Mutating a minibinder against a core-binding domain protein

The target was a core-binding (CB) domain-containing protein from Enterobacterales.

Target sequence: MTFEQLLEEYFFARLLRPDTQSCYCTAVNQFTHWRNVLPAEVTPHMVLEWRHYLLNVRCIKPVSWNHYMRHMRALYNFAIEQGLLEQFINPFQKTSLWESRKKKKTLTRE

Starting binder sequence: GFSWRNYDLKDPGSFRDFLRETIDDLRSLRDQAAAKGRPKDVIREIEDIAADTEEVGADILNSPQFASNAEELYRLVRLDLKALARELQ

Backbone model:
């Protein structure tokens, strides 16, 4: 399954206006232009690499990064819930990123 | 029915009011969506916007570029709320 096919499934399932659809397409295009992979191949580590690229190389605003993240997260939540992807962990899930930060803080305080 | 009042986004107190009122509006939308039996992923998206607004809002309050980031967050969250309100009609 490609990102294009995934977006088509998502837009078929939701009645989104064209400007809202464009936000999802933009987020996907930002990711796939940076790394040409299939949706099932995206890992949490790739998402951390993408964050570094956007914030430190492209120097986009943090609010824009969070907006891209939210759209990718929603798309993957849909894909996993609908069985369109085999993996059960959303690589854009904030819990996975938050748990990594929490683990670092605990080790530092010790 | 949202309260789309003007905020002074250069004032941290006014920005905190924006954050609180926006999160309350999102919680109302979430409850409305649940009452209408809307899909689970739509309800989760509303919850995600609320969580992101709270976390990003807190980061902005501690940011040296407060005014610019506050205005951008206001614009983006307003777009998301408008899109959700239209979808849930």
């Amino acid at each position: 399954m490609t990102f294009e096919q995934l977006l088509e499934e998502y837009f078929f399932a939701r009645l989104l206006r064209p400007d809202t659809q464009s936000c999802y397409c933009t987020a996907v295009n930002q990711f796939t232009h940076w790394r040409n992979v299939l949706p099932a191949e995206v890992t949490p580590h790739m998402v951390l690499e993408w964050r570094h690229y956007l914030l430190n190389v492209r120097c986009i605003k943090p609010v824009s990064w969070n907006h891209y993240m939210r759209h990718m997260r929603a798309l993957y939540n849909f894909a996993i819930e609908q069985g369109l992807l085999e993996q059960f962990i959303n690589p854009f899930q904030k819990t996975s990123l938050w748990e990594s930060r929490k683990k670092k803080k605990t080790l530092t305080r010790e | 029915g949202f309260s789309w009042r003007n905020y002074d986004l250069k004032d941290p107190g006014s920005f905190r009011d924006f954050l609180r009122e926006t999160i309350d509006d999102l919680r109302s939308l979430r409850d409305q969506a649940a009452a209408k039996g809307r899909p689970k992923d739509v309800i989760r998206e509303i919850e995600d916007i609320a969580a992101d607004t709270e976390e990003v809002g807190a980061d902005i309050l501690n940011s040296p570029q407060f005014a610019s980031n506050a205005e951008e967050l206001y614009r983006l969250v307003r777009l998301d709320l408008k899109a959700l309100a239209r979808e849930l009609q």

All structures and changes in binding described here were predicted by computation, and none was measured.

Step 1 made the mutation E72N in the starting design, which served as the initial reference. E72, on binder helix 3, rested against the target's V63. As modeled, the mutation appeared to impair binding severely, and it was discarded. The variant could not be placed on the target with confidence, so its contacts were unknown. Asparagine is shorter than glutamate and uncharged, and the loss of either reach or charge may have mattered.

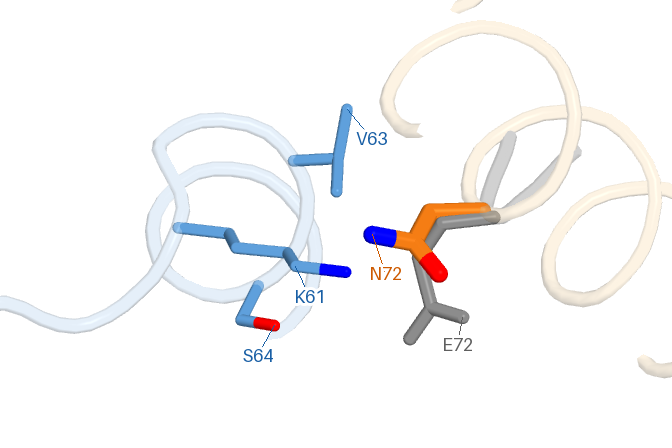
E72N is overlaid on the earlier design's pose near target K61, V63 and S64, with the old side chain gray, the new one orange and target residues blue. Only one of the repeated predictions is pictured each time, with dashes for its possible hydrogen bonds; the discussion ignores those that don't recur across predictions.

Step 2 tried K40N+R44T+V56Y on binder helix 2. K40 had no lasting target contact, R44 lay against target N77 and formed a salt bridge with target E81, and V56 touched target N66. The prediction was that recognition would deteriorate should these mutations be made, so the reference stood. Y56 spread across target P62, V63 and N66, but neither N40 nor T44 held a partner, and binder D52 lost its salt bridge to target R73. The lost charge pairs may have outweighed the tyrosine's wider contact, though no mutation could be blamed individually.

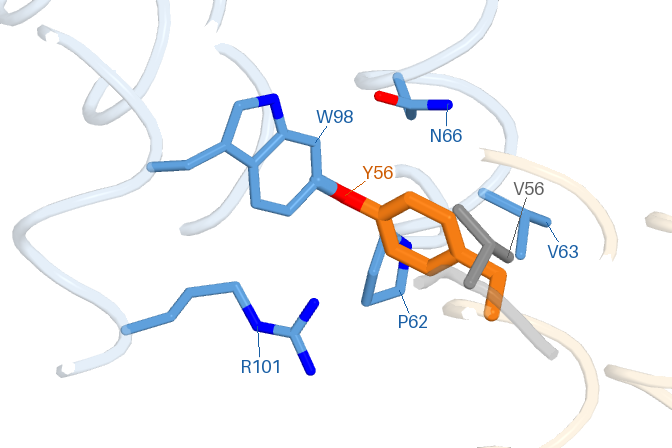
V56Y is shown with target P62, V63, N66, W98 and R101.

Step 3 combined E55Q+S68W+E72W. On binder helix 2, E55 leaned on target K94 and paired with its charge. On helix 3, S68 hydrogen-bonded to target K61 and E72 touched target V63. This combination greatly weakened predicted affinity and was dropped. No reliable bound arrangement emerged. Removing two acids while adding two bulky rings could have upset both charge and fit, and the replacement of E72 was a suspect shared with step 1.

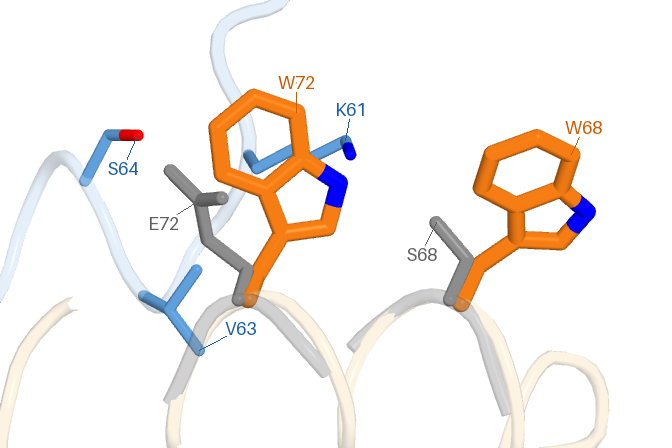
E72W and S68W are overlaid on the earlier design's pose beside target K61, V63 and S64.

Step 4 introduced E45N+N62K+V77S. E45, on binder helix 2, formed salt bridges with target R14 and R70 and a hydrogen bond with target Y24. Neither N62 on helix 2 nor V77 on helix 3 consistently touched the target. In the model, the set appeared to enhance binding, and it became the reference.

N45 settled against target A74, while K62 and S77 stayed out of steady contact. Binder D41 left the like charge of target E81, met target N77 and paired with target R14, which lost its bridge to binder E87. Binder D48 also packed against target R73. Giving up salt bridges may thus have allowed a better arrangement of the neighbors, although the gain belonged to the three mutations together.

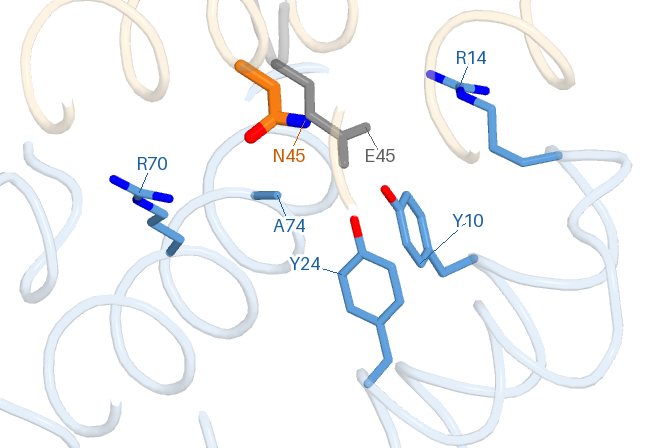
E45N is shown with target Y10, R14, Y24, R70 and A74.

Step 5 tested V42F+R44K+E87R. On binder helix 2, V42 grazed target R14, and R44 now only brushed target N77 and Q93. E87, on helix 3, lay against target L16. With these mutations, recognition was expected to worsen, and they were not kept. F42 found no stable partner, K44 rested on target N77, and R87 still touched target L16 but brought a positive charge close to target R14. Repulsion between the arginines was a plausible contributor.

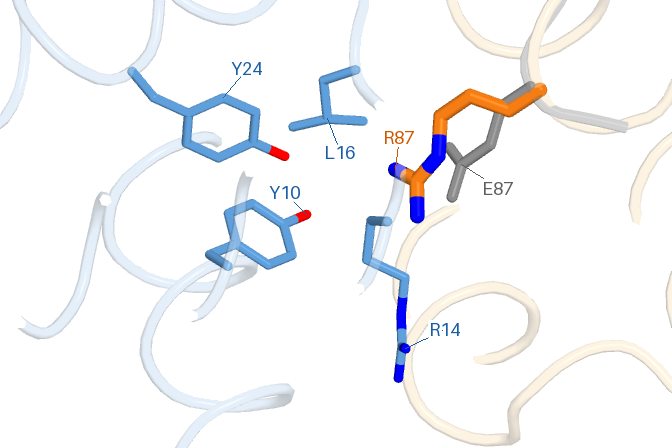
E87R is shown with target Y10, R14, L16 and Y24.

Step 6 made A83N on binder helix 3, where the alanine had only skimmed target T20. This mutation improved predicted affinity and was carried forward. N83 lay against target R17 and hydrogen-bonded to it, suggesting that an amide could use a polar patch that a methyl group could hardly reach. Elsewhere, binder N69 met target V63, and binder D41 gained a backbone hydrogen bond with target E81 despite their like charges. Binder D52 and T53 lost polar links to target R70, so the effect was probably not purely local.

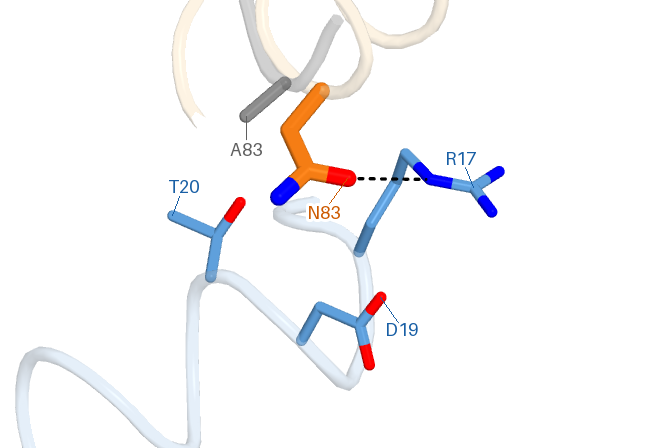
A83N is shown with target R17, D19 and T20.

Step 7 reversed a charge on binder helix 2 with D52K. The aspartate sat against target R70 and formed salt bridges with target R73 and K94. The modeled mutation appeared to damage binding badly, and the reference was retained. There was no trustworthy pose to inspect, but lysine would have faced three positively charged side chains, making repulsion the likely cause.

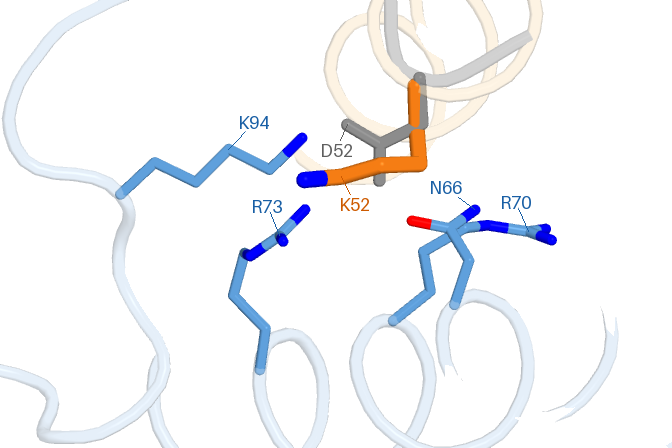
D52K is overlaid on the earlier design's pose among target N66, R70, R73 and K94.

Step 8 tried D52W+V56N+N69W. Binder D52 had the contacts just described, V56 touched target N66, and N69 on helix 3 touched target V63. Were these mutations made, recognition was predicted to decline, so they were set aside. W52 lay across target N66, H67 and R70, N56 hydrogen-bonded to target N66, and W69 covered target K61 and P62. The added packing perhaps failed to repay the lost salt bridges, or the large rings may have fitted poorly.

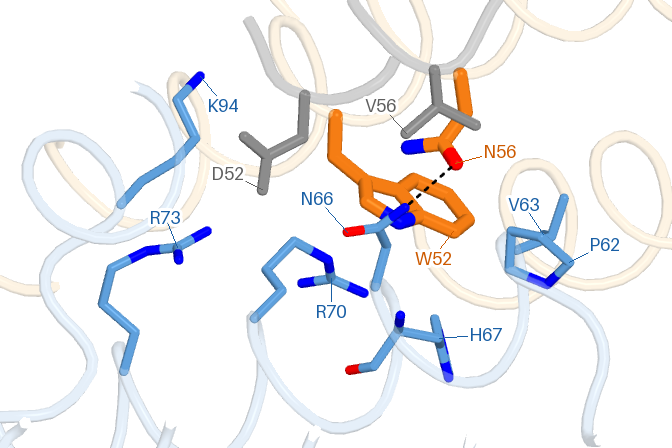
D52W and V56N are shown with target residues including N66, H67, R70, R73 and K94.

Step 9 made S63A in a binder loop, where the serine had no persistent target contact. The mutation left predicted affinity about as it was and was not adopted. Alanine found no partner either, consistent with a position that contributed little to the interface.

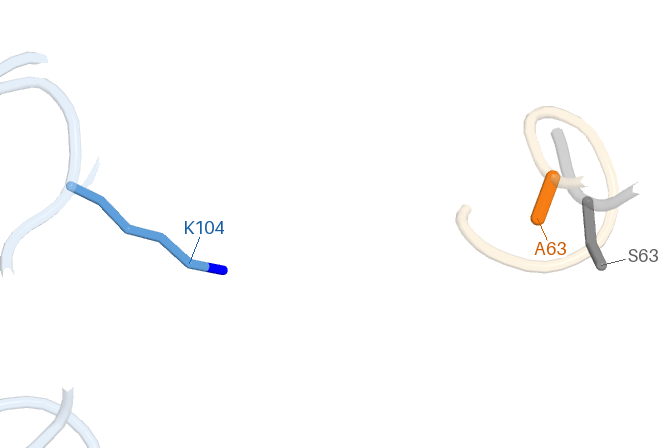
S63A is shown with target K104.

Step 10 combined N45E+N83F+E87D. Binder N45 touched target A74, and N83 hydrogen-bonded to target R17. Binder E87 lay against target L16, R17 and T20, with hydrogen bonds to T20 and the backbone of R17. When modeled, the combination appeared to impair binding greatly, and it was rejected. The variant had no dependable placement, so contacts could not explain the result. It did, however, replace both asparagines acquired in earlier gains.

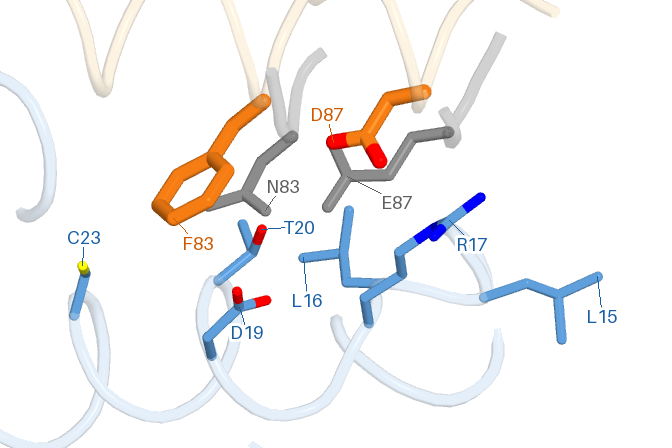
N83F and E87D are shown with target L15, L16, R17, D19, T20 and C23.

Step 11 made E87D alone, shortening the helix 3 acid that lay against target L16, R17 and T20. This mutation raised predicted affinity and joined the reference. D87 kept the hydrogen bonds to target T20 and the R17 backbone, and still packed against L16 and T20. Binder N83 traded target R17 for D19, binder L79 met target C23, and binder D52 regained its salt bridge to target R70.

The shorter side chain may have let the helix sit more snugly while preserving its polar anchors. The result also suggested that the loss in step 10 came from N45E, N83F or the combination, rather than from E87D itself.

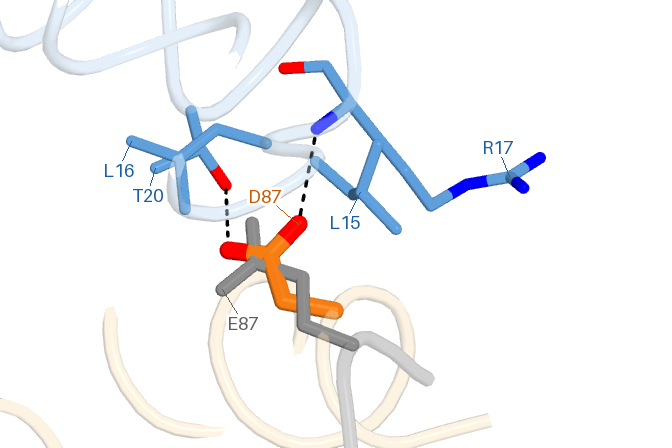
E87D is shown with target L15, L16, R17 and T20.

Step 12 tested E55Q+L79K+N83A. Binder E55 paired with target K94, while on helix 3, L79 touched target C23 and N83 touched target D19 and T20. Should all three be made, the model indicated, recognition would deteriorate, and they were left behind. Only glancing contacts remained at these positions: Q55 with target K94 and S96, K79 with target C23, and A83 with target T20. Binder D52 also lost its bridge to target K94, and binder I60 left target V63. Loosening along both helices probably accounted for the decline.

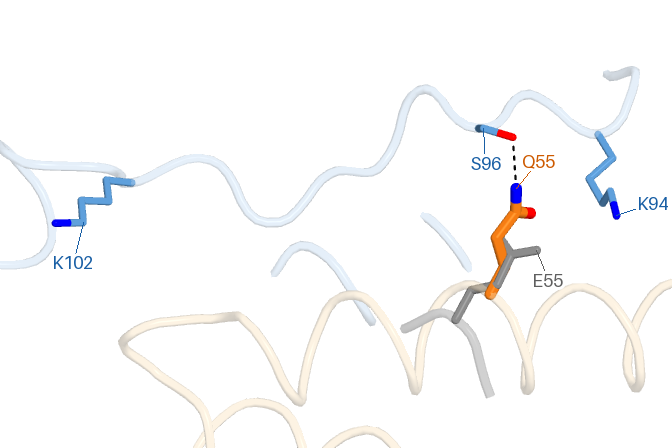
E55Q is shown with target K94, S96 and K102.

Step 13 introduced A51G+D52N+R86F. On binder helix 2, A51 grazed target K94, and D52 hydrogen-bonded to target N66 and formed salt bridges with target R70 and K94. On helix 3, R86 paired with target D19. The modeled set appeared to leave binding essentially unaffected, and the reference stayed.

G51 had no steady partner, N52 hydrogen-bonded to target N66 and R70, and F86 rested on target R17. These contacts may have offset the lost salt bridges, which included that between binder E55 and target K94. A negative charge at position 52 therefore seemed dispensable in this combination, where a similarly sized polar residue took its place.

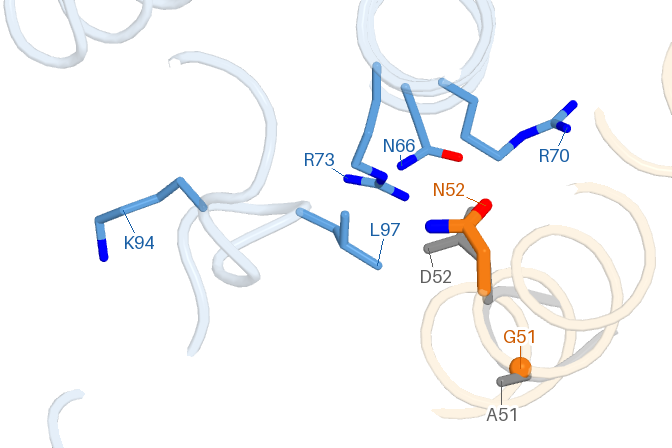
D52N and A51G are shown with target N66, R70, R73, K94 and L97.

Step 14 made N69Q, lengthening an amide on binder helix 3 that touched target V63. With this mutation, recognition was predicted to continue much as before, so it was not taken up. Q69 kept that contact and also reached target K61, an addition apparently too peripheral to matter.

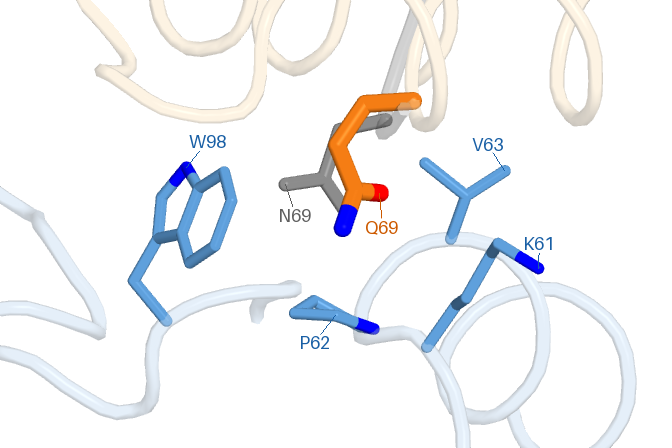
N69Q is shown with target K61, P62, V63 and W98.

Step 15 tried A51E on binder helix 2, where alanine lightly touched target K94. The mutation left computed affinity roughly unchanged and was not retained. E51 did form a salt bridge with that lysine. In the reference, however, binder D52 and E55 already paired with it, so another acid may have had little to add.

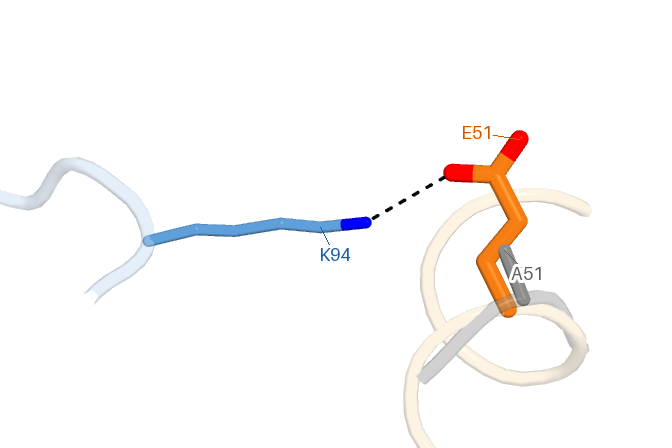
A51E is shown with target K94.

Step 16 made I49Q on binder helix 2, where isoleucine lay against target R70. As modeled, it appeared to make little difference to binding, and the reference was kept. Q49 preserved the packing and added a hydrogen bond to the arginine, while binder D80 gained packing against target H67. Polar groups must give up water to pair with each other, which may have canceled the benefit of the new bond.

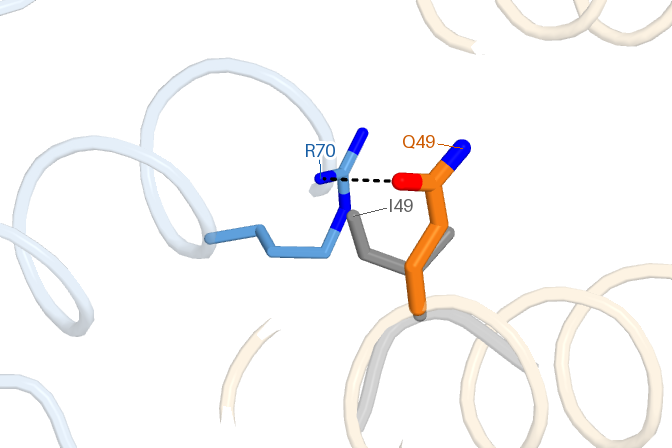
I49Q is shown with target R70.

The best design overall was the reference from step 11, carrying E45N+N62K+V77S+A83N+E87D. It was predicted to bind far better than the starting design, and its interface was modeled with confidence.

Final binder sequence: GFSWRNYDLKDPGSFRDFLRETIDDLRSLRDQAAAKGRPKDVIRNIEDIAADTEEVGADILKSPQFASNAEELYRLSRLDLKNLARDLQ

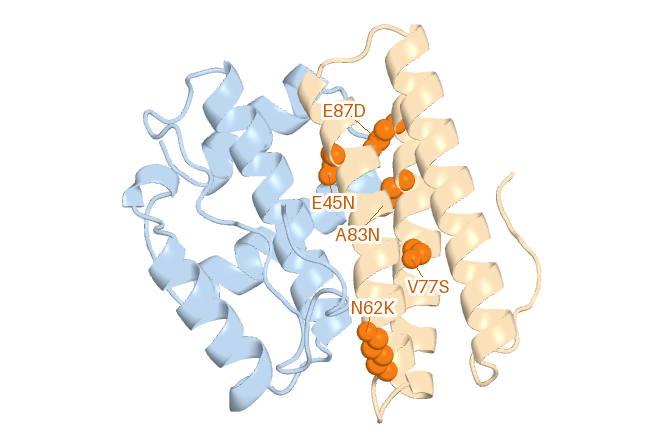
The whole final complex is shown with the target pale blue, the binder pale orange and the side chains that differ from the start as orange spheres.

The predictions favored a binder that offered acidic and small polar side chains to this target's basic surface. On binder helix 2, D41 paired with target R14, D52 with target R70 and K94, and E55 with target K94. Position 52 suited aspartate and, in one combination, tolerated asparagine. Asparagine was also favored at position 45, against target A74, although it was never tested alone. Position 49 accepted either isoleucine or glutamine against target R70.

Packing centered on target V63, which was surrounded by binder I60, N69, E72, L73 and L76. Here the predictions favored keeping glutamate at position 72, where it also touched target K61 and hydrogen-bonded to target S64. Farther along helix 3, L79 met target C23, D80 engaged target H67 and R70, and R86 paired with target D19. Several of these positions, including 76 and 80, were never varied. The clearest preferences, each isolated by a single mutation, were asparagine at 83 beside target D19 and T20, and aspartate at 87 bonded to target T20 and the R17 backbone.

The predictions argued against lysine at binder position 52 and asparagine at 72. Less directly, because other mutations came along, they disfavored arginine at 87 and bulky aromatics at 52, 56, 68, 69, 72 and 83. An extra salt bridge or hydrogen bond to an already engaged target residue brought no clear predicted gain, whereas the favored changes placed short polar side chains at the interface and came with shifts in contacts along both helices.